Biochemist: What is the target?

Structural biologist: A STAS domain-containing protein, or possibly one domain of it. The binder is a nanobody, numbered sequentially along its chain.

Biochemist: The target sequence is: MKSDGRTHCEETYAPAISGHIDRGPEGASVYRQATRYDGTARLQASGEFDVDSVECLRRALADAHRDGATRIRLDLASVTFGDSSFLHVLVRAHSAFGTLVLARPLPAHLRRLFDLTGTTKMFHFEA

The starting nanobody is: DVQLVESGGGLVQPGGSLRLSCAASESIFRFAIMAWYRQGPGEQRELVAVILDLGRTNYADSVKGRFTISRDNAKNMVYLLMSNLRPEDTAVYYCNRLLRGPWGQGTQVTVSS

Folding the sequences together gives this model.
Amino acid sequence: MKSDGRTHCEETYAPAISGHIDRGPEGASVYRQATRYDGTARLQASGEFDVDSVECLRRALADAHRDGATRIRLDLASVTFGDSSFLHVLVRAHSAFGTLVLARPLPAHLRRLFDLTGTTKMFHFEA
Amino acid sequence: DVQLVESGGGLVQPGGSLRLSCAASESIFRFAIMAWYRQGPGEQRELVAVILDLGRTNYADSVKGRFTISRDNAKNMVYLLMSNLRPEDTAVYYCNRLLRGPWGQGTQVTVSS
């Protein structure tokens, strides 16, 4: 019996094929994998996020939520800079979803940014 | 060209109050996380207070409850209201974007013991 005619839909798990990239100016980008069956969306942000570029991050987070994610895992390891607009997007996503989880490791400069602004304890970090 | 002008320092008695002002150019100020730092004689510059563009603040433990940072985004101004001043608050106070240079001249605060 050939069961291959009814396909495994697991191809949507292929990160490079099933993912979406939101691009901003100056090399800012967010790669978003399809929401997994457990409700988790996996996002990876790269580059510099300021008032001019942060919209791609806001959009990626909003899209993950709109697509039904009940948990958003955001990887910031490749982020090289963040200003107030970057922090505001993260804070608002935290408030709106309640389940934003920041992946480890956090770049040292972002760890310092969160500590100095008093925002570290607001966020949930991956265990 | 970085234009940061601190003002409002002076000599005060312990327990007194001062209000520092910082005028920043729009290019520095727009959407910036602004901060006050201080540097005492022979000491490294230390962070005192931080304010995000929408008003969230954070303070060094040594000044919590005594200092208040604020900003006026329409005027590109940052302020530091210092109350219950102590001799150890004596320093040159600087404002800038968080974790950024270059620095202005600062404003001297001297609390006489």

Where is the site?

Structural biologist: Mainly on the target's helices, around Ser84 to Val91 and His109 to Met122, with Val51 and Phe81 in loops. All structures and outcomes here are computed, not measured. Each mutant is compared with the template, the best design so far.

Biochemist: I'm considering ordering the nanobody with Arg56His and Asn58Tyr. Does it bind better or worse?

Structural biologist: Far worse, by prediction. In the template's CDR2, Arg56 hydrogen-bonds to the backbone of target Gly118, and Asn58 to that of target Leu116. The mutant has no reliable placement. The rings may fail to replace those bonds, but I can't separate the edits.

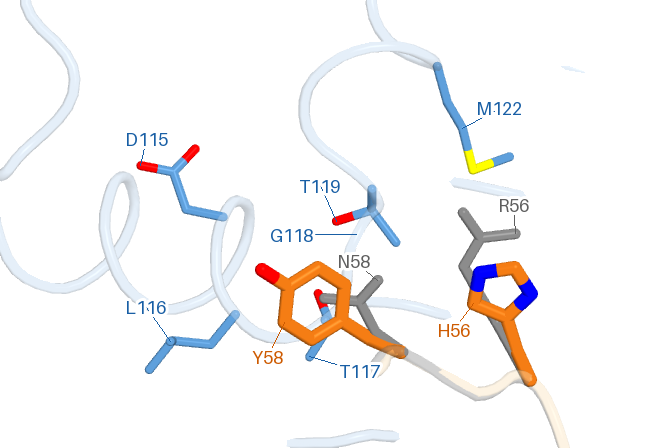
Arg56His and Asn58Tyr overlaid on the template's pose near target Leu116 and Gly118, with old side chains gray, new ones orange and target residues blue. Here and below, any dashes link polar atoms that lie close in one sampled model; the text goes by what most predictions agree on, which may be fewer bonds.

Biochemist: Is Leu54Phe a gain or a loss?

Structural biologist: A predicted gain, and it becomes the template. Leu54, in CDR2, rests against target His88; phenylalanine keeps that contact and also reaches target Val91. The larger ring probably buries more nonpolar surface.

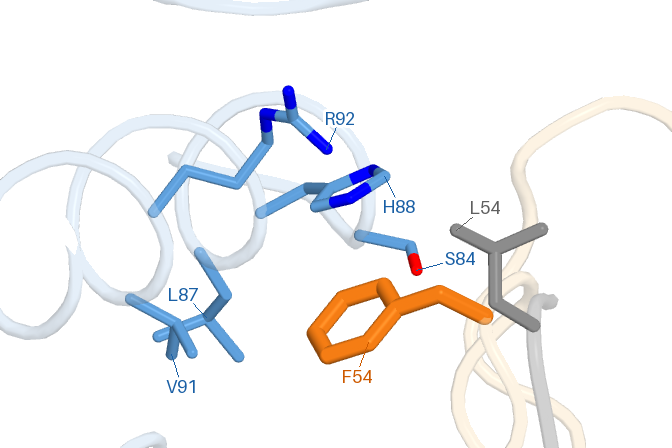
Leu54Phe beside target His88 and Val91.

Biochemist: How does Phe54Tyr with Asn58Tyr rank?

Structural biologist: Far below the template in predicted binding. One edit adds a hydroxyl to the ring beside target His88 and Val91; the other removes the amide bonded to target Leu116. No dependable pose emerges. Asn58Tyr recurring makes it a suspect, without isolating it.

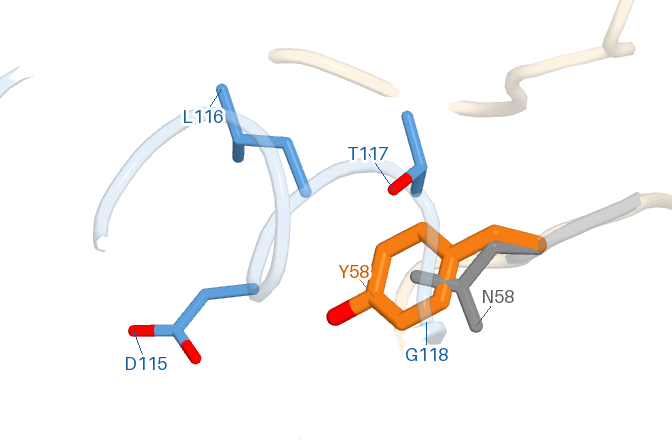
Asn58Tyr overlaid on the template's pose near target Leu116, Thr117 and Gly118.

Biochemist: Do Leu52Phe and Leu98Phe improve binding?

Structural biologist: No, predicted binding falls sharply. Leu52 in CDR2 lies against target Leu87 and Thr117, and Leu98 in CDR3 against target Leu116. The mutant's placement is uncertain, but either ring could be too bulky for its spot.

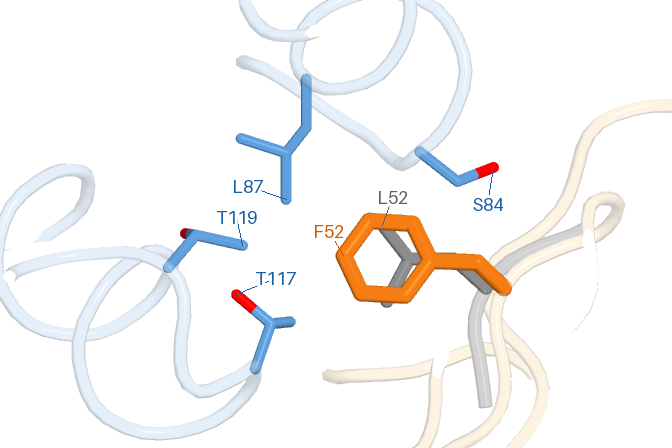
Leu52Phe near target Leu87 and Thr117.

Biochemist: Is the Phe54Ile, Asn58Leu mutant worse than the template?

Structural biologist: Yes, far worse in the model, with no trustworthy pose. Isoleucine lacks the broad face that meets target His88 and Val91. Leucine is about asparagine's size, but its side chain cannot hydrogen-bond to target Leu116. Either loss might matter.

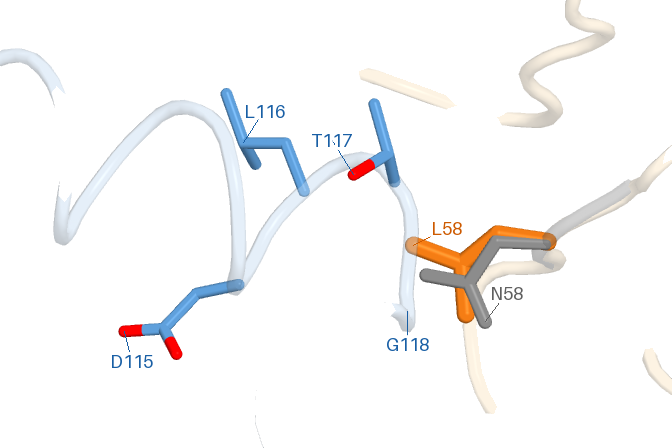
Asn58Leu overlaid on the template's pose near target Leu116 and Thr117.

Biochemist: Is Phe54Met with Thr57Lys bad news?

Structural biologist: Yes, binding is predicted to drop. Met54 keeps target His88 but loses Val91. Next along CDR2 from position 56, Thr57 only grazes target Thr117, and lysine finds no lasting partner. The lost ring seems the likelier cause, though the edits come together.

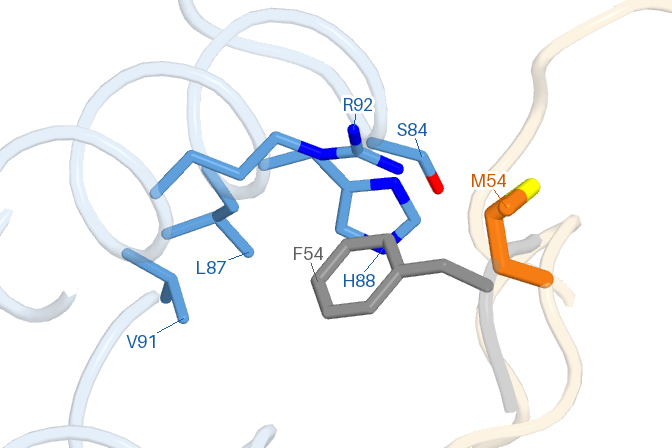
Phe54Met beside target His88 and Val91.

Biochemist: Would Leu99Met bind better or worse?

Structural biologist: Worse, as modelled. This CDR3 residue trades contact with target Arg112 for Leu113, while keeping Leu116. That exchange doesn't obviously explain the drop.

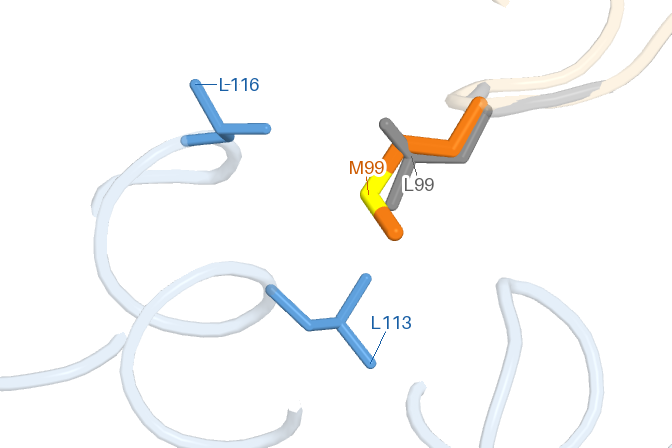
Leu99Met near target Leu113 and Leu116, with the old binder overlaid on the new pose.

Biochemist: Is Leu52Thr with Leu98Pro a gain or a loss?

Structural biologist: A computed gain, and both edits enter the template. Thr52 keeps target Thr117 but gives up Leu87, while Pro98 still meets target Leu116. Their neighbors adjust: binder Val50 moves from target Thr117 to Leu116, binder Leu99 leaves Leu116, and binder Arg56 loses target Met122 but gains a hydrogen bond to the Thr117 backbone. Compact side chains may let the nanobody settle better, and proline may stiffen CDR3, but neither edit can claim sole credit.

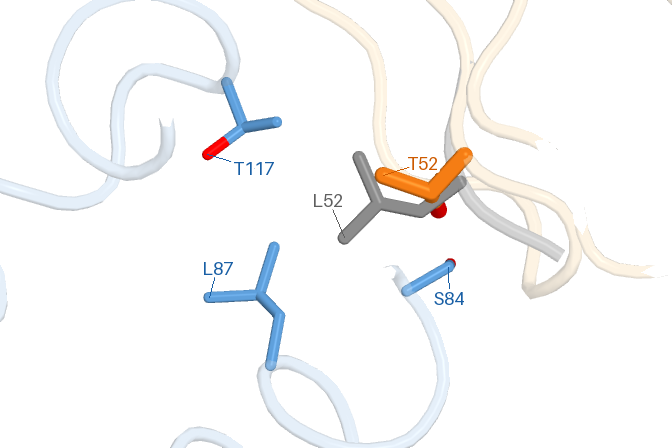
Leu52Thr near target Leu87 and Thr117.

Biochemist: Where does Leu99Met rank on this template?

Structural biologist: About level in predicted binding, so it isn't kept. Leu99 now only brushes target Arg112, and methionine has no persistent contact. With the position largely out of the interface, its identity seems to matter less.

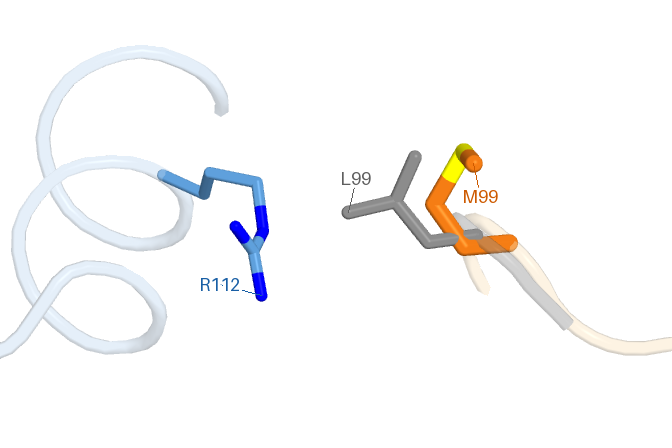
Leu99Met near target Arg112.

Biochemist: Do Phe31Tyr and Arg56Tyr raise binding?

Structural biologist: No, predicted binding stays about the same, and the template stands. In CDR1, either ring at 31 lies against target Val51. Tyr56 gives up arginine's hydrogen bonds to the backbone of target Thr117 and Gly118, keeps Thr119 and adds Met122. Nonpolar contact may make up for those bonds.

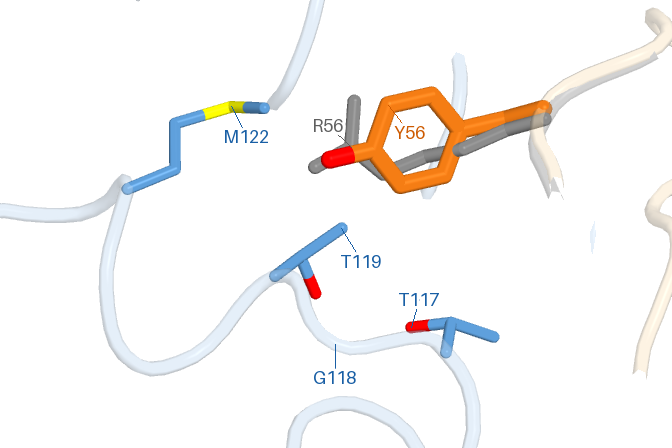
Arg56Tyr near target Thr119 and Met122.

Biochemist: Is Phe54Val with Arg100Ile worse?

Structural biologist: Yes, much worse by prediction, and the mutant cannot be placed with confidence. Phe54 covers target Leu87 and His88 in this template, whereas Arg100 in CDR3 merely skims target Phe81. I suspect valine's short reach, though it isn't isolated here.

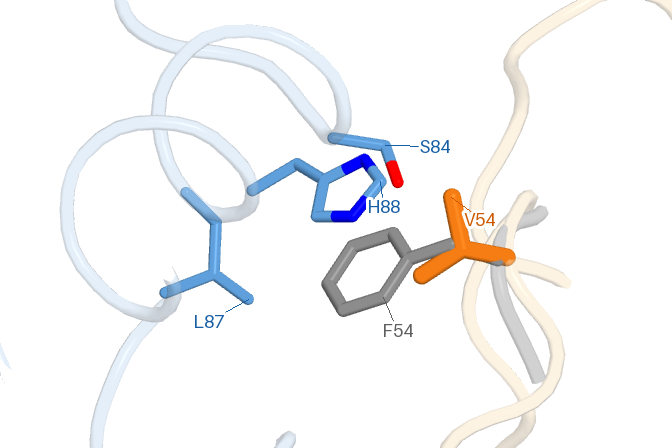
Phe54Val overlaid on the template's pose near target Leu87 and His88.

Biochemist: Is Pro98Ile bad news?

Structural biologist: Yes, modelled binding weakens. Both residues touch target Leu116, and binder Val50 even regains target Thr117, so the contacts don't account for it. Proline's restraint on the loop backbone may be what helps.

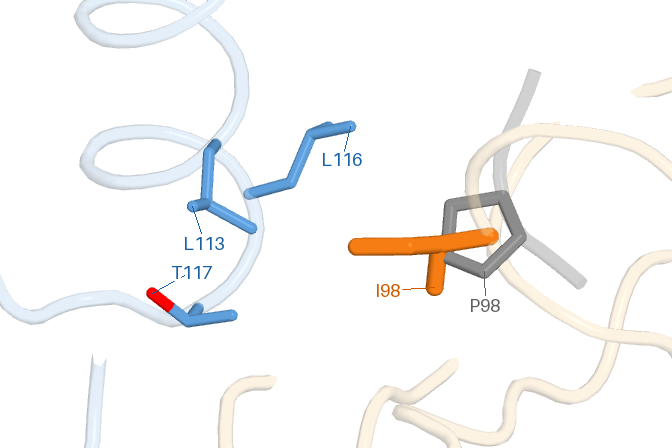
Pro98Ile beside target Leu116.

Biochemist: If I order Phe54Thr with Pro98Leu, should I expect better or worse binding?

Structural biologist: Far worse, with no convincing pose predicted. A small polar side chain replaces the ring against target Leu87 and His88, and the proline beside target Leu116 is gone too. Both could contribute.

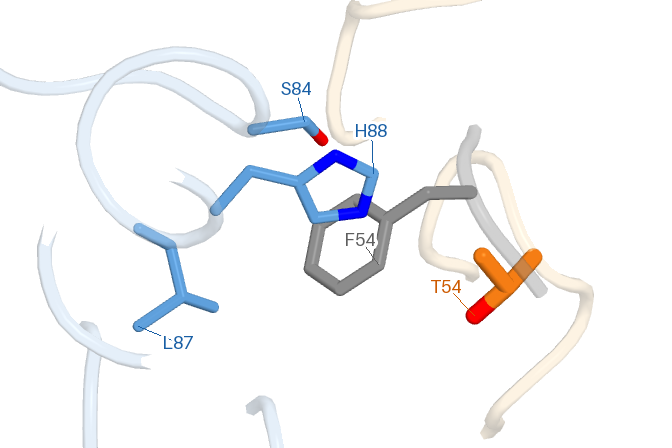
Phe54Thr near target Leu87 and His88.

Biochemist: Is Arg56Met with Leu99Met a gain or a loss?

Structural biologist: A predicted gain, and both are carried forward. Met56 forfeits the hydrogen bonds to target Thr117 and Gly118 but lies across target Val91, Thr119 and Met122, a largely nonpolar patch that suits a flexible, uncharged chain. Position 99 just swaps a glancing contact with target Arg112 for one with His109. Since Leu99Met alone is neutral on the same template, Met56 probably supplies the gain.

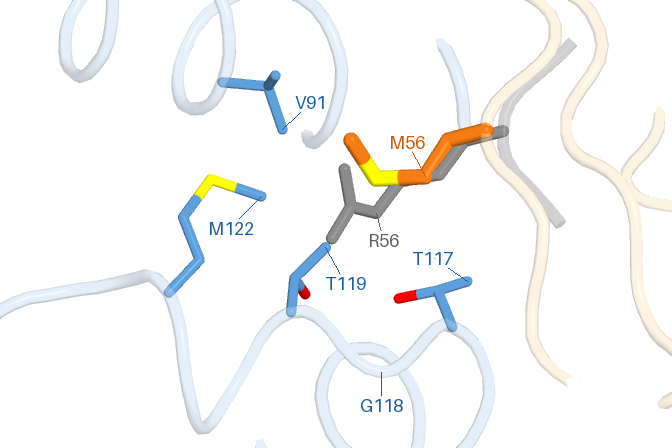
Arg56Met near target Val91, Thr119 and Met122.

Biochemist: How does Phe54Ala rank?

Structural biologist: Far below the template in computed binding. Phenylalanine now spans target Leu87, His88 and Val91, while alanine hardly reaches His88. As a lone edit, this is direct evidence for the ring's importance, presumably because it covers that stretch of helix.

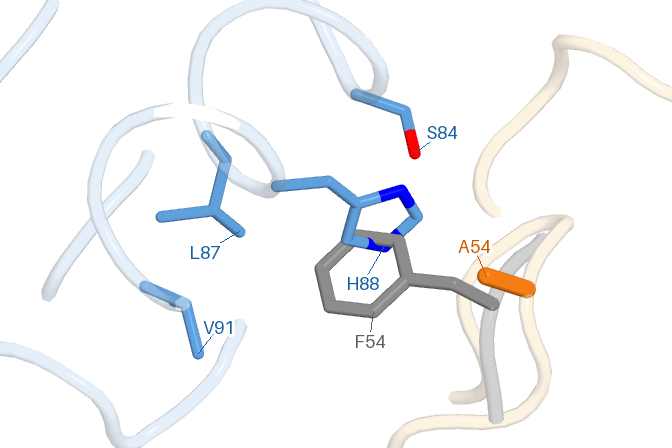
Phe54Ala near target Leu87, His88 and Val91.

Biochemist: Do Phe31Tyr and Phe54Tyr improve binding?

Structural biologist: No, it is predicted to weaken. Tyr31 still meets target Val51. Tyr54 keeps target His88 but loses Leu87 and Val91, and binder Met56 also loses Val91. The changes cluster around position 54, suggesting that a hydroxyl fits poorly by this nonpolar patch, though the edits aren't separated.

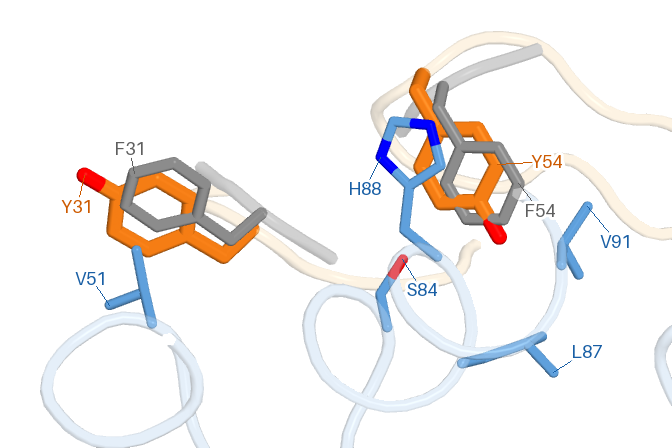
Phe54Tyr and Phe31Tyr near target His88, Val91 and Val51.

Biochemist: Which design is best overall?

Structural biologist: The one carrying Leu52Thr, Leu54Phe, Arg56Met, Leu98Pro and Leu99Met. Its interface is modelled confidently, and its predicted binding is far better than the starting nanobody's.

Its sequence is: DVQLVESGGGLVQPGGSLRLSCAASESIFRFAIMAWYRQGPGEQRELVAVITDFGMTNYADSVKGRFTISRDNAKNMVYLLMSNLRPEDTAVYYCNRPMRGPWGQGTQVTVSS

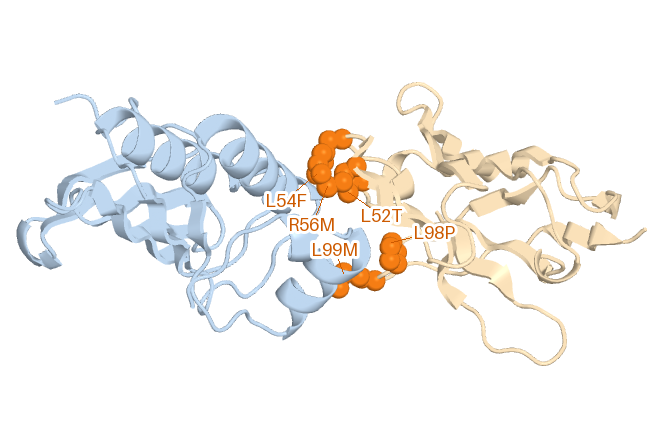
The whole final complex, with the target pale blue, the binder pale orange and side chains that differ from the start as orange spheres.

Biochemist: So what does this target want from a binder?

Structural biologist: The predictions favor nonpolar coverage from CDR2: phenylalanine at 54 against target Leu87, His88 and Val91, and methionine at 56 across target Val91, Thr119 and Met122. They favor compact residues at 52 and 98, with threonine by target Thr117 and proline by target Leu116, which binder Leu47 and Val50 also touch.

Binder Asp53 and Asn58 supply hydrogen bonds to target Ser84 and the Leu116 backbone, while binder Phe31 and Ile33 meet target Val51 and Ser84. Asn58 looks worth keeping: every mutant replacing it fares far worse in the model, although each carries another edit. Binder position 99 ends up peripheral.

The predictions argue against smaller or more polar residues at 54, against replacing Pro98, and against putting bulky rings at 52 and 98 together.